# Reading a minibinder interface, swap by swap

The target is a DUF1854 domain-containing protein from the FCB group.

Target sequence: MIFIDPAAIRLERQENQPPTLILSGDRYLDIRIRQAFPLTAENVFVAFFDQEDQYLGIIMDPADLDGHSTQIINEEISWRYFIPQITQIKEIHDRGGKAIFVAVTDRGQLNISMRDLRASMVELSPNRILITDEYSNRYEIPDVDRLDRHSRRLIRRLI

Starting binder: MRRRRPLRELSREELRHILEVAFRYARGEGVDREIFVRELRKLRLTRTGLELLFEGFHDVFGIPPEEGREIIDETLA

Predicted complex (target, then binder):
């Protein structure tokens, strides 16, 4: 596997355009940026692809790059791997062998249906919970301790 | 103690290693499915941890999701 030397990489981006990768003096326009371990606490092991979707290489840590390049990578990753953030859990219902969360998120109130409640909830880091519904959509409780008292009681009973 | 751990508990060296194994598997370069499963078992990940790992392998190395599910099932068997 080729880990690219951070000193050999710089990224540029003009407003409303996909980024350009400068790698050892060569310019690759309209690249794609992907993370090998999405939904972890860190944006590490980041891969670059050209506009033909051909693998260009991978770096261990974007923070080893100049600040502008790091910001471009973090923004592209945030856009690609966005998931709704749960801010409140109003109710939990068991219906016909499925569990349903009535949840308030940063994208509005949603009904989140799960076939196996405990198997559908994963702690990504302390108090940070990933929820996957029966359709494979993902939702995140960013910090259980910052939920209101009712929501916190509902979640802690399950974890 | 043989309890399974979440993906977040893997060190950077463990992540680097399994990335290299997955890369070689995807390219057919000295890592077959049996070797890949053996290396994955060493990580002792939960099913969810393996599912997250294989999403990255699909996104970066192109391993098909159905093939990933088969490997996960074999790893946990």
């Amino acid at each position: 596997m080729i880990f690219i030397d951070p000193a050999a990489i710089r990224l540029e981006r003009q407003e409303n355009q996909p980024p350009t990768l400068i790698l050892s003096g060569d310019r690759y326009l309209d690249i794609r940026i992907r993370q090998a371990f999405p939904l972890t606490a860190e944006n590490v092991f980041v891969a670059f692809f050209d506009q033909e979707d051909q693998y260009l290489g991978i770096i261990m840590d974007p923070a080893d790059l100049d600040g502008h390049s790091t910001q471009i990578i973090n923004e592209e990753i945030s856009w690609r791997y966005f998931i709704p953030q749960i801010t409140q859990i109003k109710e939990i219902h068991d219906r016909g062998g499925k569990a349903i969360f009535v949840a308030v998120t940063d994208r509005g109130q949603l009904n989140i249906s799960m076939r196996d409640l405990r198997a559908s909830m994963v702690e990504l880091s302390p108090n940070r919970i990933l929820i996957t519904d029966e359709y494979s959509n993902r939702y995140e409780i960013p910090d259980v301790d910052r939920l209101d008292r009712h929501s916190r009681r509902l979640i802690r009973r399950l974890i | 103690m043989r309890r399974r751990r979440p993906l977040r508990e893997l060190s950077r060296e463990e992540l680097r290693h399994i990335l290299e194994v997955a890369f070689r598997y995807a390219r057919g370069e000295g890592v077959d499915r049996e070797i890949f499963v053996r290396e994955l078992r060493k990580l002792r990940l939960t099913r969810t941890g393996l599912e997250l790992l294989f999403e990255g392998f699909h996104d970066v190395f192109g391993i098909p999701p159905e093939e990933g599910r088969e490997i996960i099932d074999e790893t946990l068997a």

All structures and binding outcomes here are computed predictions, not measurements.

## The two contact helices

What happens when the starting binder, our first parent, takes L15Q in helix 1 and D59E in helix 3?

Result: Predicted affinity increases, and this design becomes the parent. Q15 lies against target F37 and F45, as leucine did. The longer E59 keeps the salt bridge to target R80 and hydrogen bond to Y81, but loses the bridge to R34. New contacts elsewhere, including binder L7 with target F37, may help; neither swap can be credited alone.

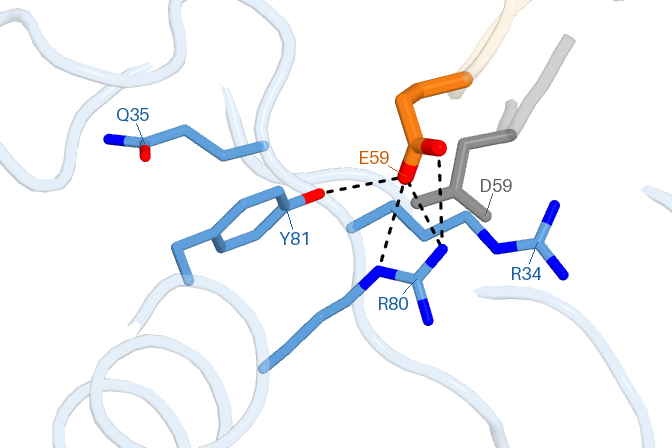
D59E beside target R34, R80 and Y81, with the old side chain gray, the new one orange and target residues blue. Throughout, dashed lines are the polar contacts of just the one model drawn; some don't hold up in repeat predictions, and the text doesn't count them.

How do L19I in helix 1 and L52W in helix 3 fare?

Result: The design is predicted to bind more weakly than the parent. I19 retains target F3, F37 and F45 but loses A36, while W52 reaches beyond target L39 to L124 and L130. Isoleucine's branching near the backbone may fit poorly, or tryptophan may be too bulky.

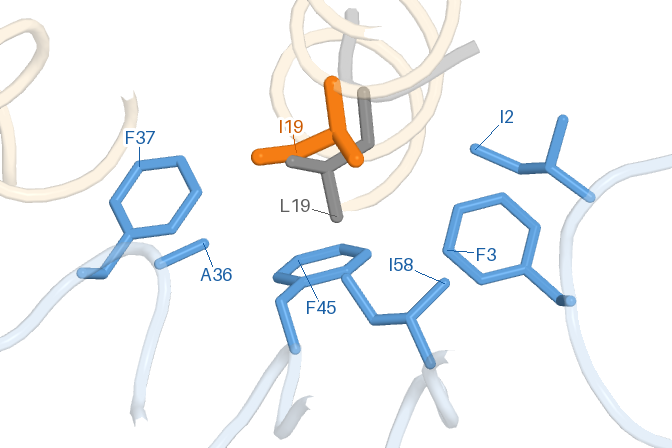
L19I among target F3, A36, F37 and F45.

What about F23H in helix 1 with E59A?

Result: Predicted affinity is essentially unchanged, and the parent stays. H23 keeps target I2 but loses Y55. A59 gives up target R80 and Y81 while retaining a backbone hydrogen bond to R34, which suggests that the salt bridge is dispensable.

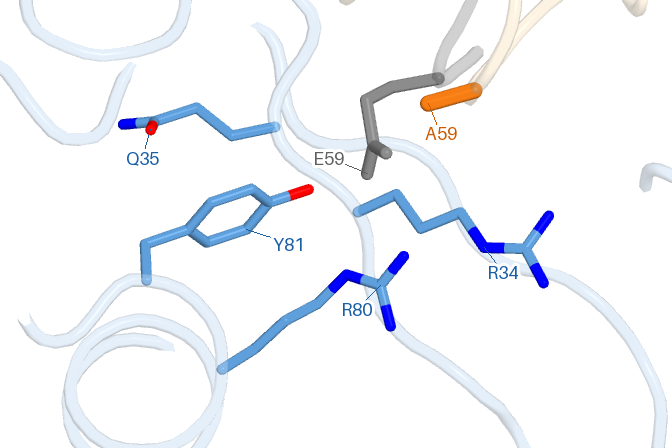
E59A near target R34, R80 and Y81.

Suppose helix 1 takes R16D and I18L, and helix 3 takes L53R?

Result: By the model, this design is far less likely to bind. D16 loses target F3 and M60, keeping only F45, and L18 makes no lasting contact. R53 stays on target F37 and hydrogen-bonds to T40. A short acid at 16 and a new charge at 53 probably suit this greasy surface poorly.

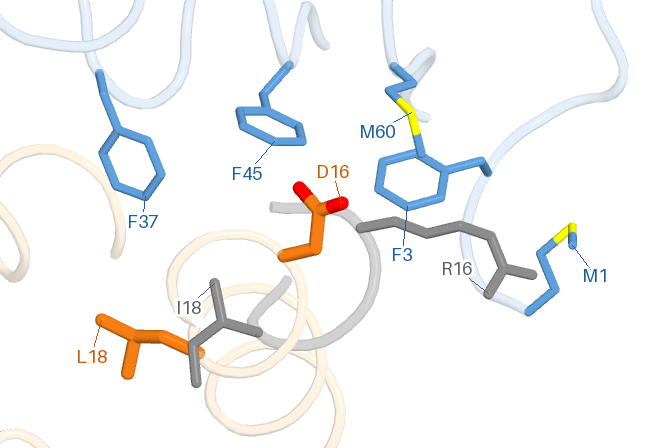
R16D and I18L with target F3, F37, F45 and M60.

What do Q15T, L19P and F23M do together in helix 1?

Result: Predicted affinity decreases sharply. The binder shifts: T15 loses target F45, P19 loses target F3 and A36, and M23 trades target I2 and Y55 for M1 and F3. Proline cannot donate a helical backbone hydrogen bond, so a distorted helix is a plausible cause.

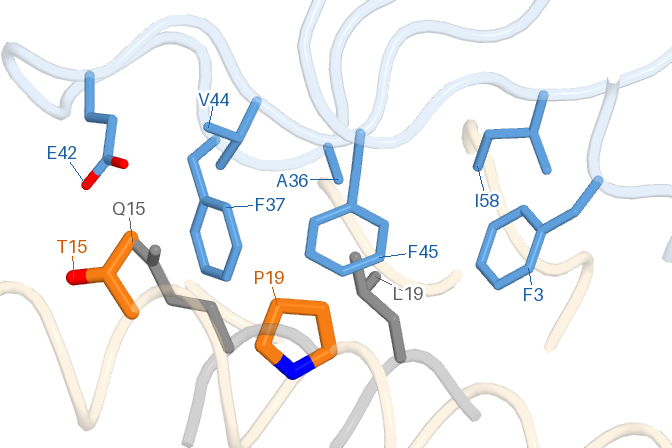
L19P and Q15T facing target F3, A36, F37 and F45.

Where does R16I, paired with T48W in helix 3, leave us?

Result: The design is predicted to bind about as tightly as the parent, which stays. I16 covers target F3, F45 and M60 just as arginine did, suggesting that this site needs no charge. W48 adds target L130 to V122 and L124, while binder R12 loses its salt bridge to target D61.

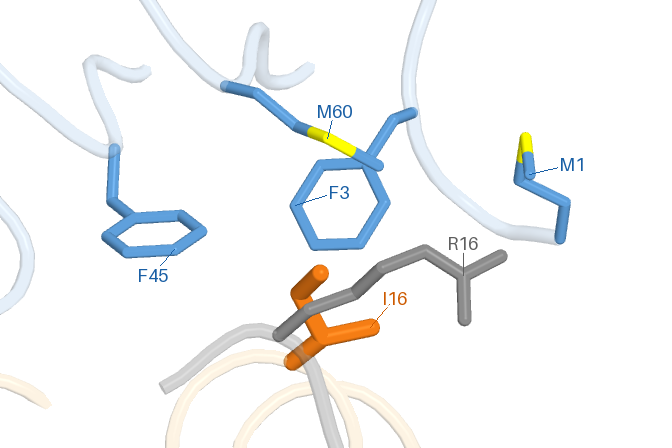
R16I beside target F3, F45 and M60.

And if R16V and T48Y come with L7S in the N-terminal loop?

Result: Tighter binding is predicted, and all three swaps pass into the parent. V16 keeps target F3, F45 and M60, Y48 meets target V122 and L130, and binder R4 also reaches V122. Yet S7 leaves target F37 and T40, and binder R12 loses its salt bridges. Valine may suit the hydrophobic patch, but the contacts do not clearly explain the gain.

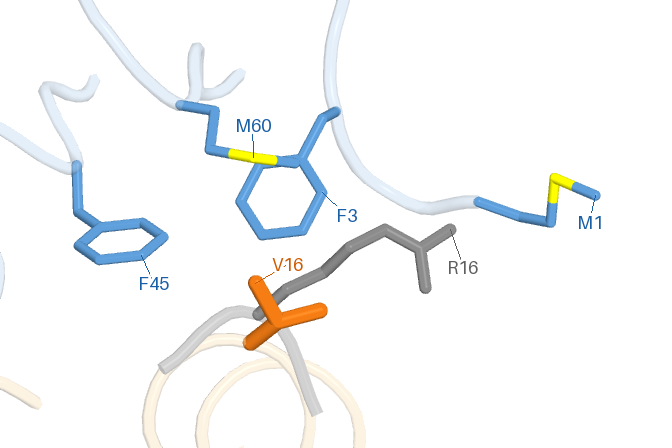
R16V against target F3, F45 and M60.

How does helix 3 respond to L52H, L53V and F61W?

Result: Predicted affinity decreases. H52 gains a hydrogen bond to the backbone of target L39, and W61 adds target I2 and I58 to Y55. The shorter V53, however, only grazes target F37, a loss that may outweigh those additions.

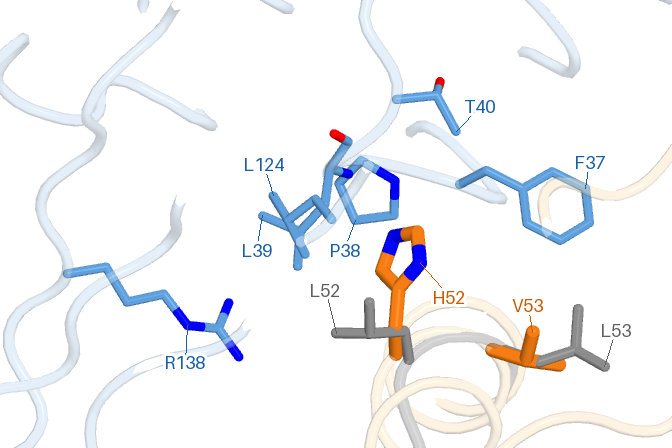
L52H and L53V near target F37, L39 and T40.

## The N-terminal loop and the helices

What follows from M1Q and E9G in the loop, with R27A in helix 1?

Result: The model makes this design less likely to bind. Binder M1 rests on target L158 and I159, whereas Q1 finds no stable partner. G9 and A27 lose faint contacts with target S125 and Y55, respectively. Lost packing or a floppier loop could be responsible.

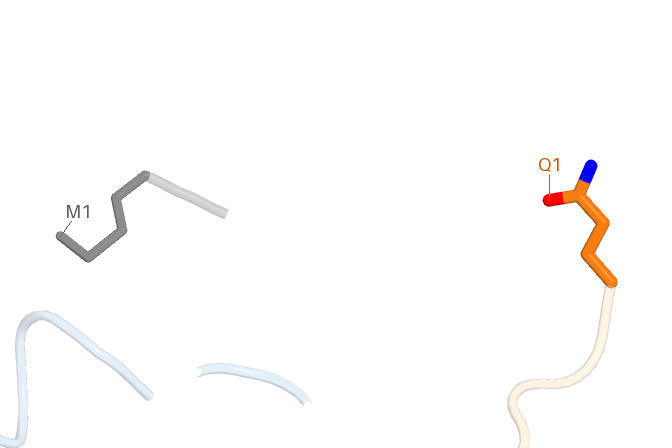
M1Q, with the old binder laid onto the new pose and no target residue near enough to draw.

What if the binder instead carries M1F, L19K and F23S?

Result: It is much less likely to bind, by the model. No reliable placement emerges, so new contacts cannot be read. In the parent, L19 nestles among target F3, A36, F37 and F45, and F23 covers target I2 and Y55. A charge and a small polar group are probably poor substitutes.

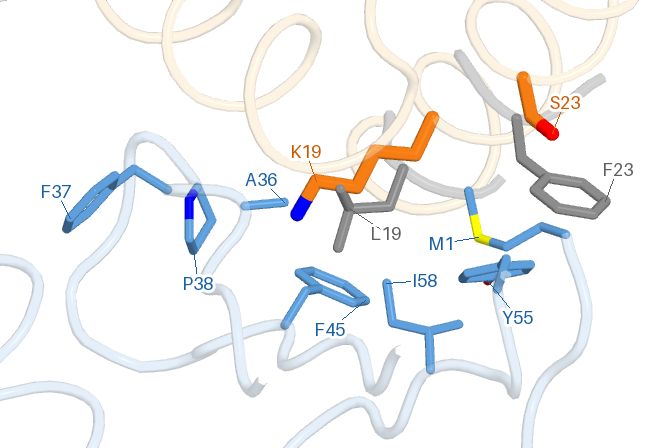
L19K and F23S with target A36, F37, F45 and Y55.

How do the loop swaps S7M and R8Y play out alongside F57L in helix 3?

Result: Predicted affinity increases, making this the parent. M7 recovers target F37 and T40, and Y8 lies along target L124, S125 and P126, where the parent's arginine has no steady hold. Binder residue 57 has no lasting target contact before or after. Loop packing is the likely benefit, although no swap is tested alone.

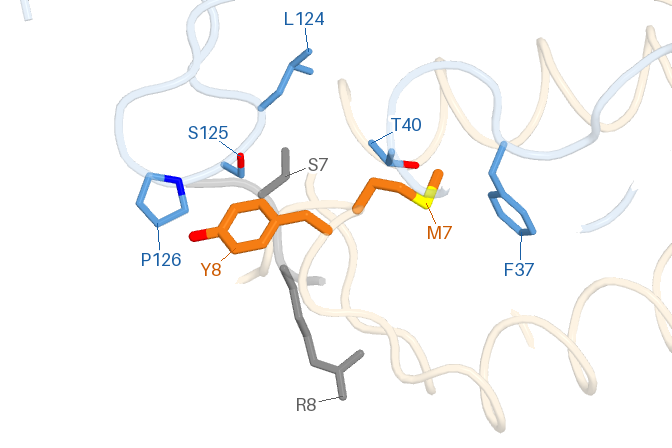
R8Y and S7M near target F37, T40, L124, S125 and P126, with the old binder laid onto the new pose.

What comes of Y8R together with G56A and E59D in helix 3?

Result: Far weaker binding is predicted. R8 loses the tyrosine's contacts, and binder M7 slips off target F37. A56 presses on target A36, which glycine only brushes, and D59 adds a salt bridge to target R34. A loosened loop, crowding at 56, or both may be to blame.

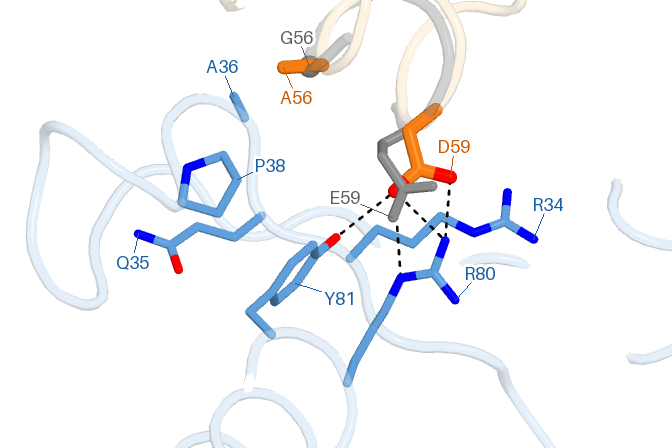
E59D and G56A beside target R34, A36, R80 and Y81.

What would you expect from Y8T with G56L?

Result: Predicted affinity decreases steeply. T8 hydrogen-bonds to the backbone of target L124 but loses S125 and P126, while L56 meets target A36. Glycine may let helix 3 sit close to the target, but both designs that replace it also remove Y8, so the effects cannot be separated.

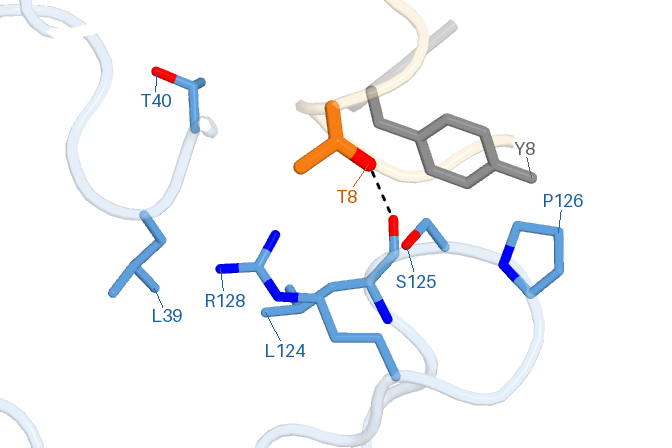
Y8T next to target L124, S125 and P126.

## Around target F37 and the interface edges

How does the combination M7L, Q15K and Y48S compare?

Result: Predicted affinity holds level, and the parent is kept. L7 retains target F37 but not T40, and S48 retains target V122 but not L130. K15 still meets target F37 and F45, presumably through its hydrocarbon stem. A large ring at 48 appears optional.

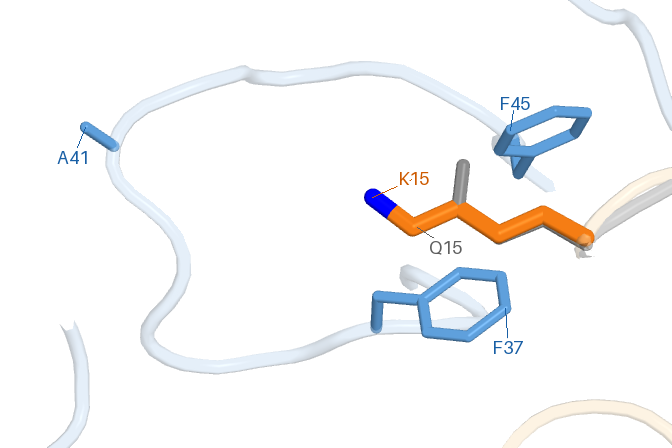
Q15K beside target F37, A41 and F45.

What is the effect of M7H and Y8F, plus E55W in helix 3?

Result: This design is predicted to bind more weakly. F8 preserves the tyrosine's contacts, but H7 loses target F37 and only skims T40. W55 exchanges a salt bridge with target R138 for packing against P38, L39, Y81 and R138. The cost therefore seems likelier to lie at 7 or 55.

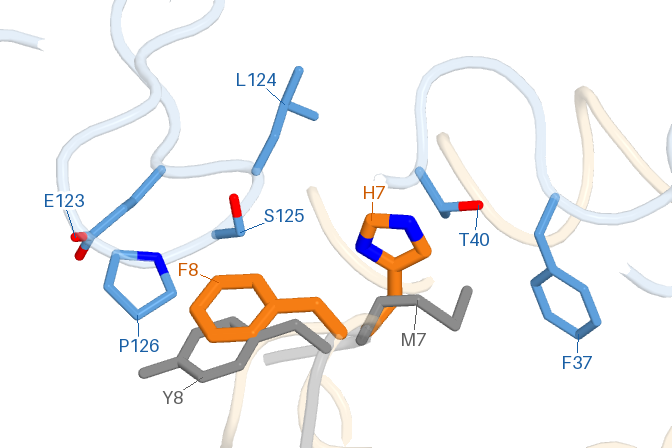
Y8F and M7H with target F37, T40, L124, S125 and P126.

Where do I18Y, Y48I and E59W take the binder?

Result: There is a large decrease in predicted affinity. Y18 newly reaches target F37, I48 loses target L130, and W59 stays on target R34 but loses R80 and Y81. Since an earlier design tolerates alanine at 59, bulk at 59 or 18 is a better guess than the missing charge.

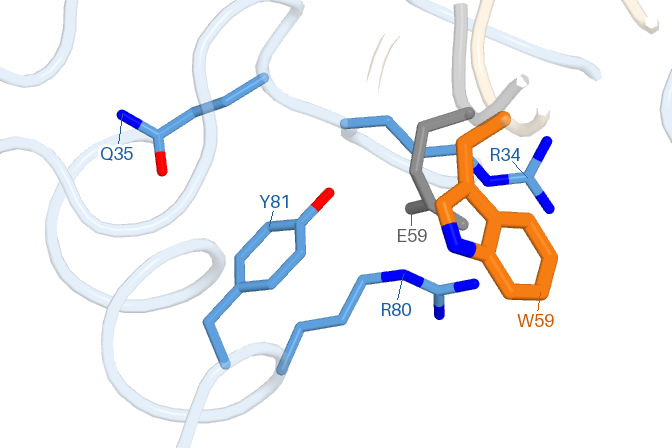
E59W among target R34, Q35, R80 and Y81.

What do you make of Q15M and R27F in helix 1?

Result: By the model, binding is about as likely as before, so the parent stays. M15 meets the same target F37 and F45 as glutamine. F27 settles against target Y55 while binder F61 loses target I58, possibly an even trade.

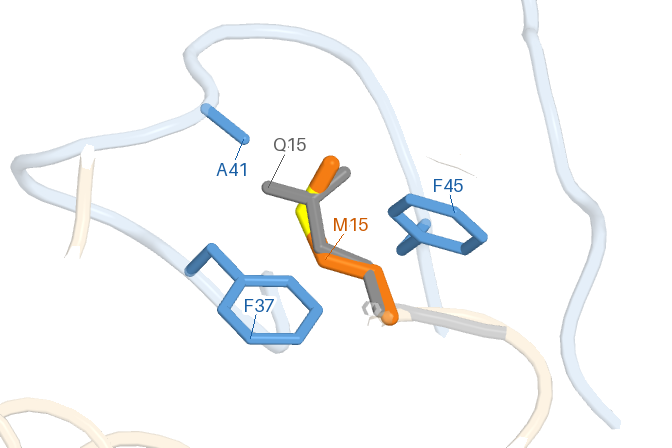
Q15M near target F37, A41 and F45.

## What this target wants

The best design is the parent formed by S7M, R8Y and F57L. It differs from the start by L7M, R8Y, L15Q, R16V, T48Y, F57L and D59E, and is predicted to bind far more tightly, with a confidently modelled interface.

Its sequence: MRRRRPMYELSREEQVHILEVAFRYARGEGVDREIFVRELRKLRLTRYGLELLFEGLHEVFGIPPEEGREIIDETLA

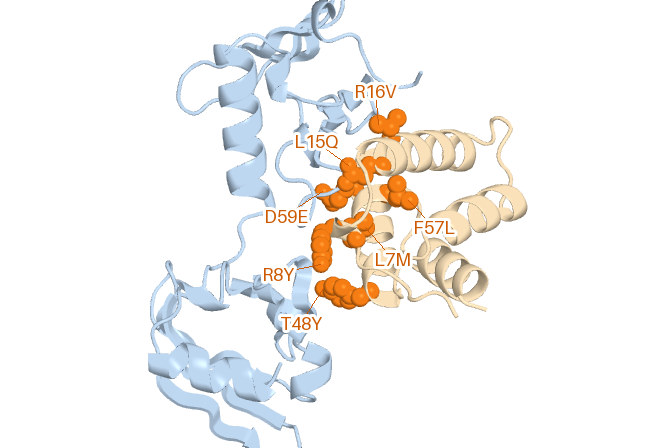
The final complex, with the target pale blue, the binder pale orange and side chains that differ from the start as orange spheres.

Because swaps always come in groups, each preference is an inference. The predictions favor hydrophobic cover for target F3, F37 and F45, with leucine at binder positions 19 and 53 and a nonpolar residue such as valine at 16. In the loop, they favor methionine or leucine at 7 and an aromatic ring at 8, lying along target L124 to P126.

In helix 3, the favored arrangement keeps glycine at 56, E55 paired with target R138, E59 beside target R80 and Y81, and hydrophobic V60 and F61 against target A36 and Y55, respectively. The charge at 59 seems negotiable. So do position 15, which accepts glutamine, lysine or methionine, and the size of residue 48.

The predictions argue against proline or lysine at binder position 19, aspartate at 16, arginine or valine at 53, and added bulk at 56 or tryptophan at 59. Extra contacts from a bigger side chain do not by themselves promise higher predicted affinity.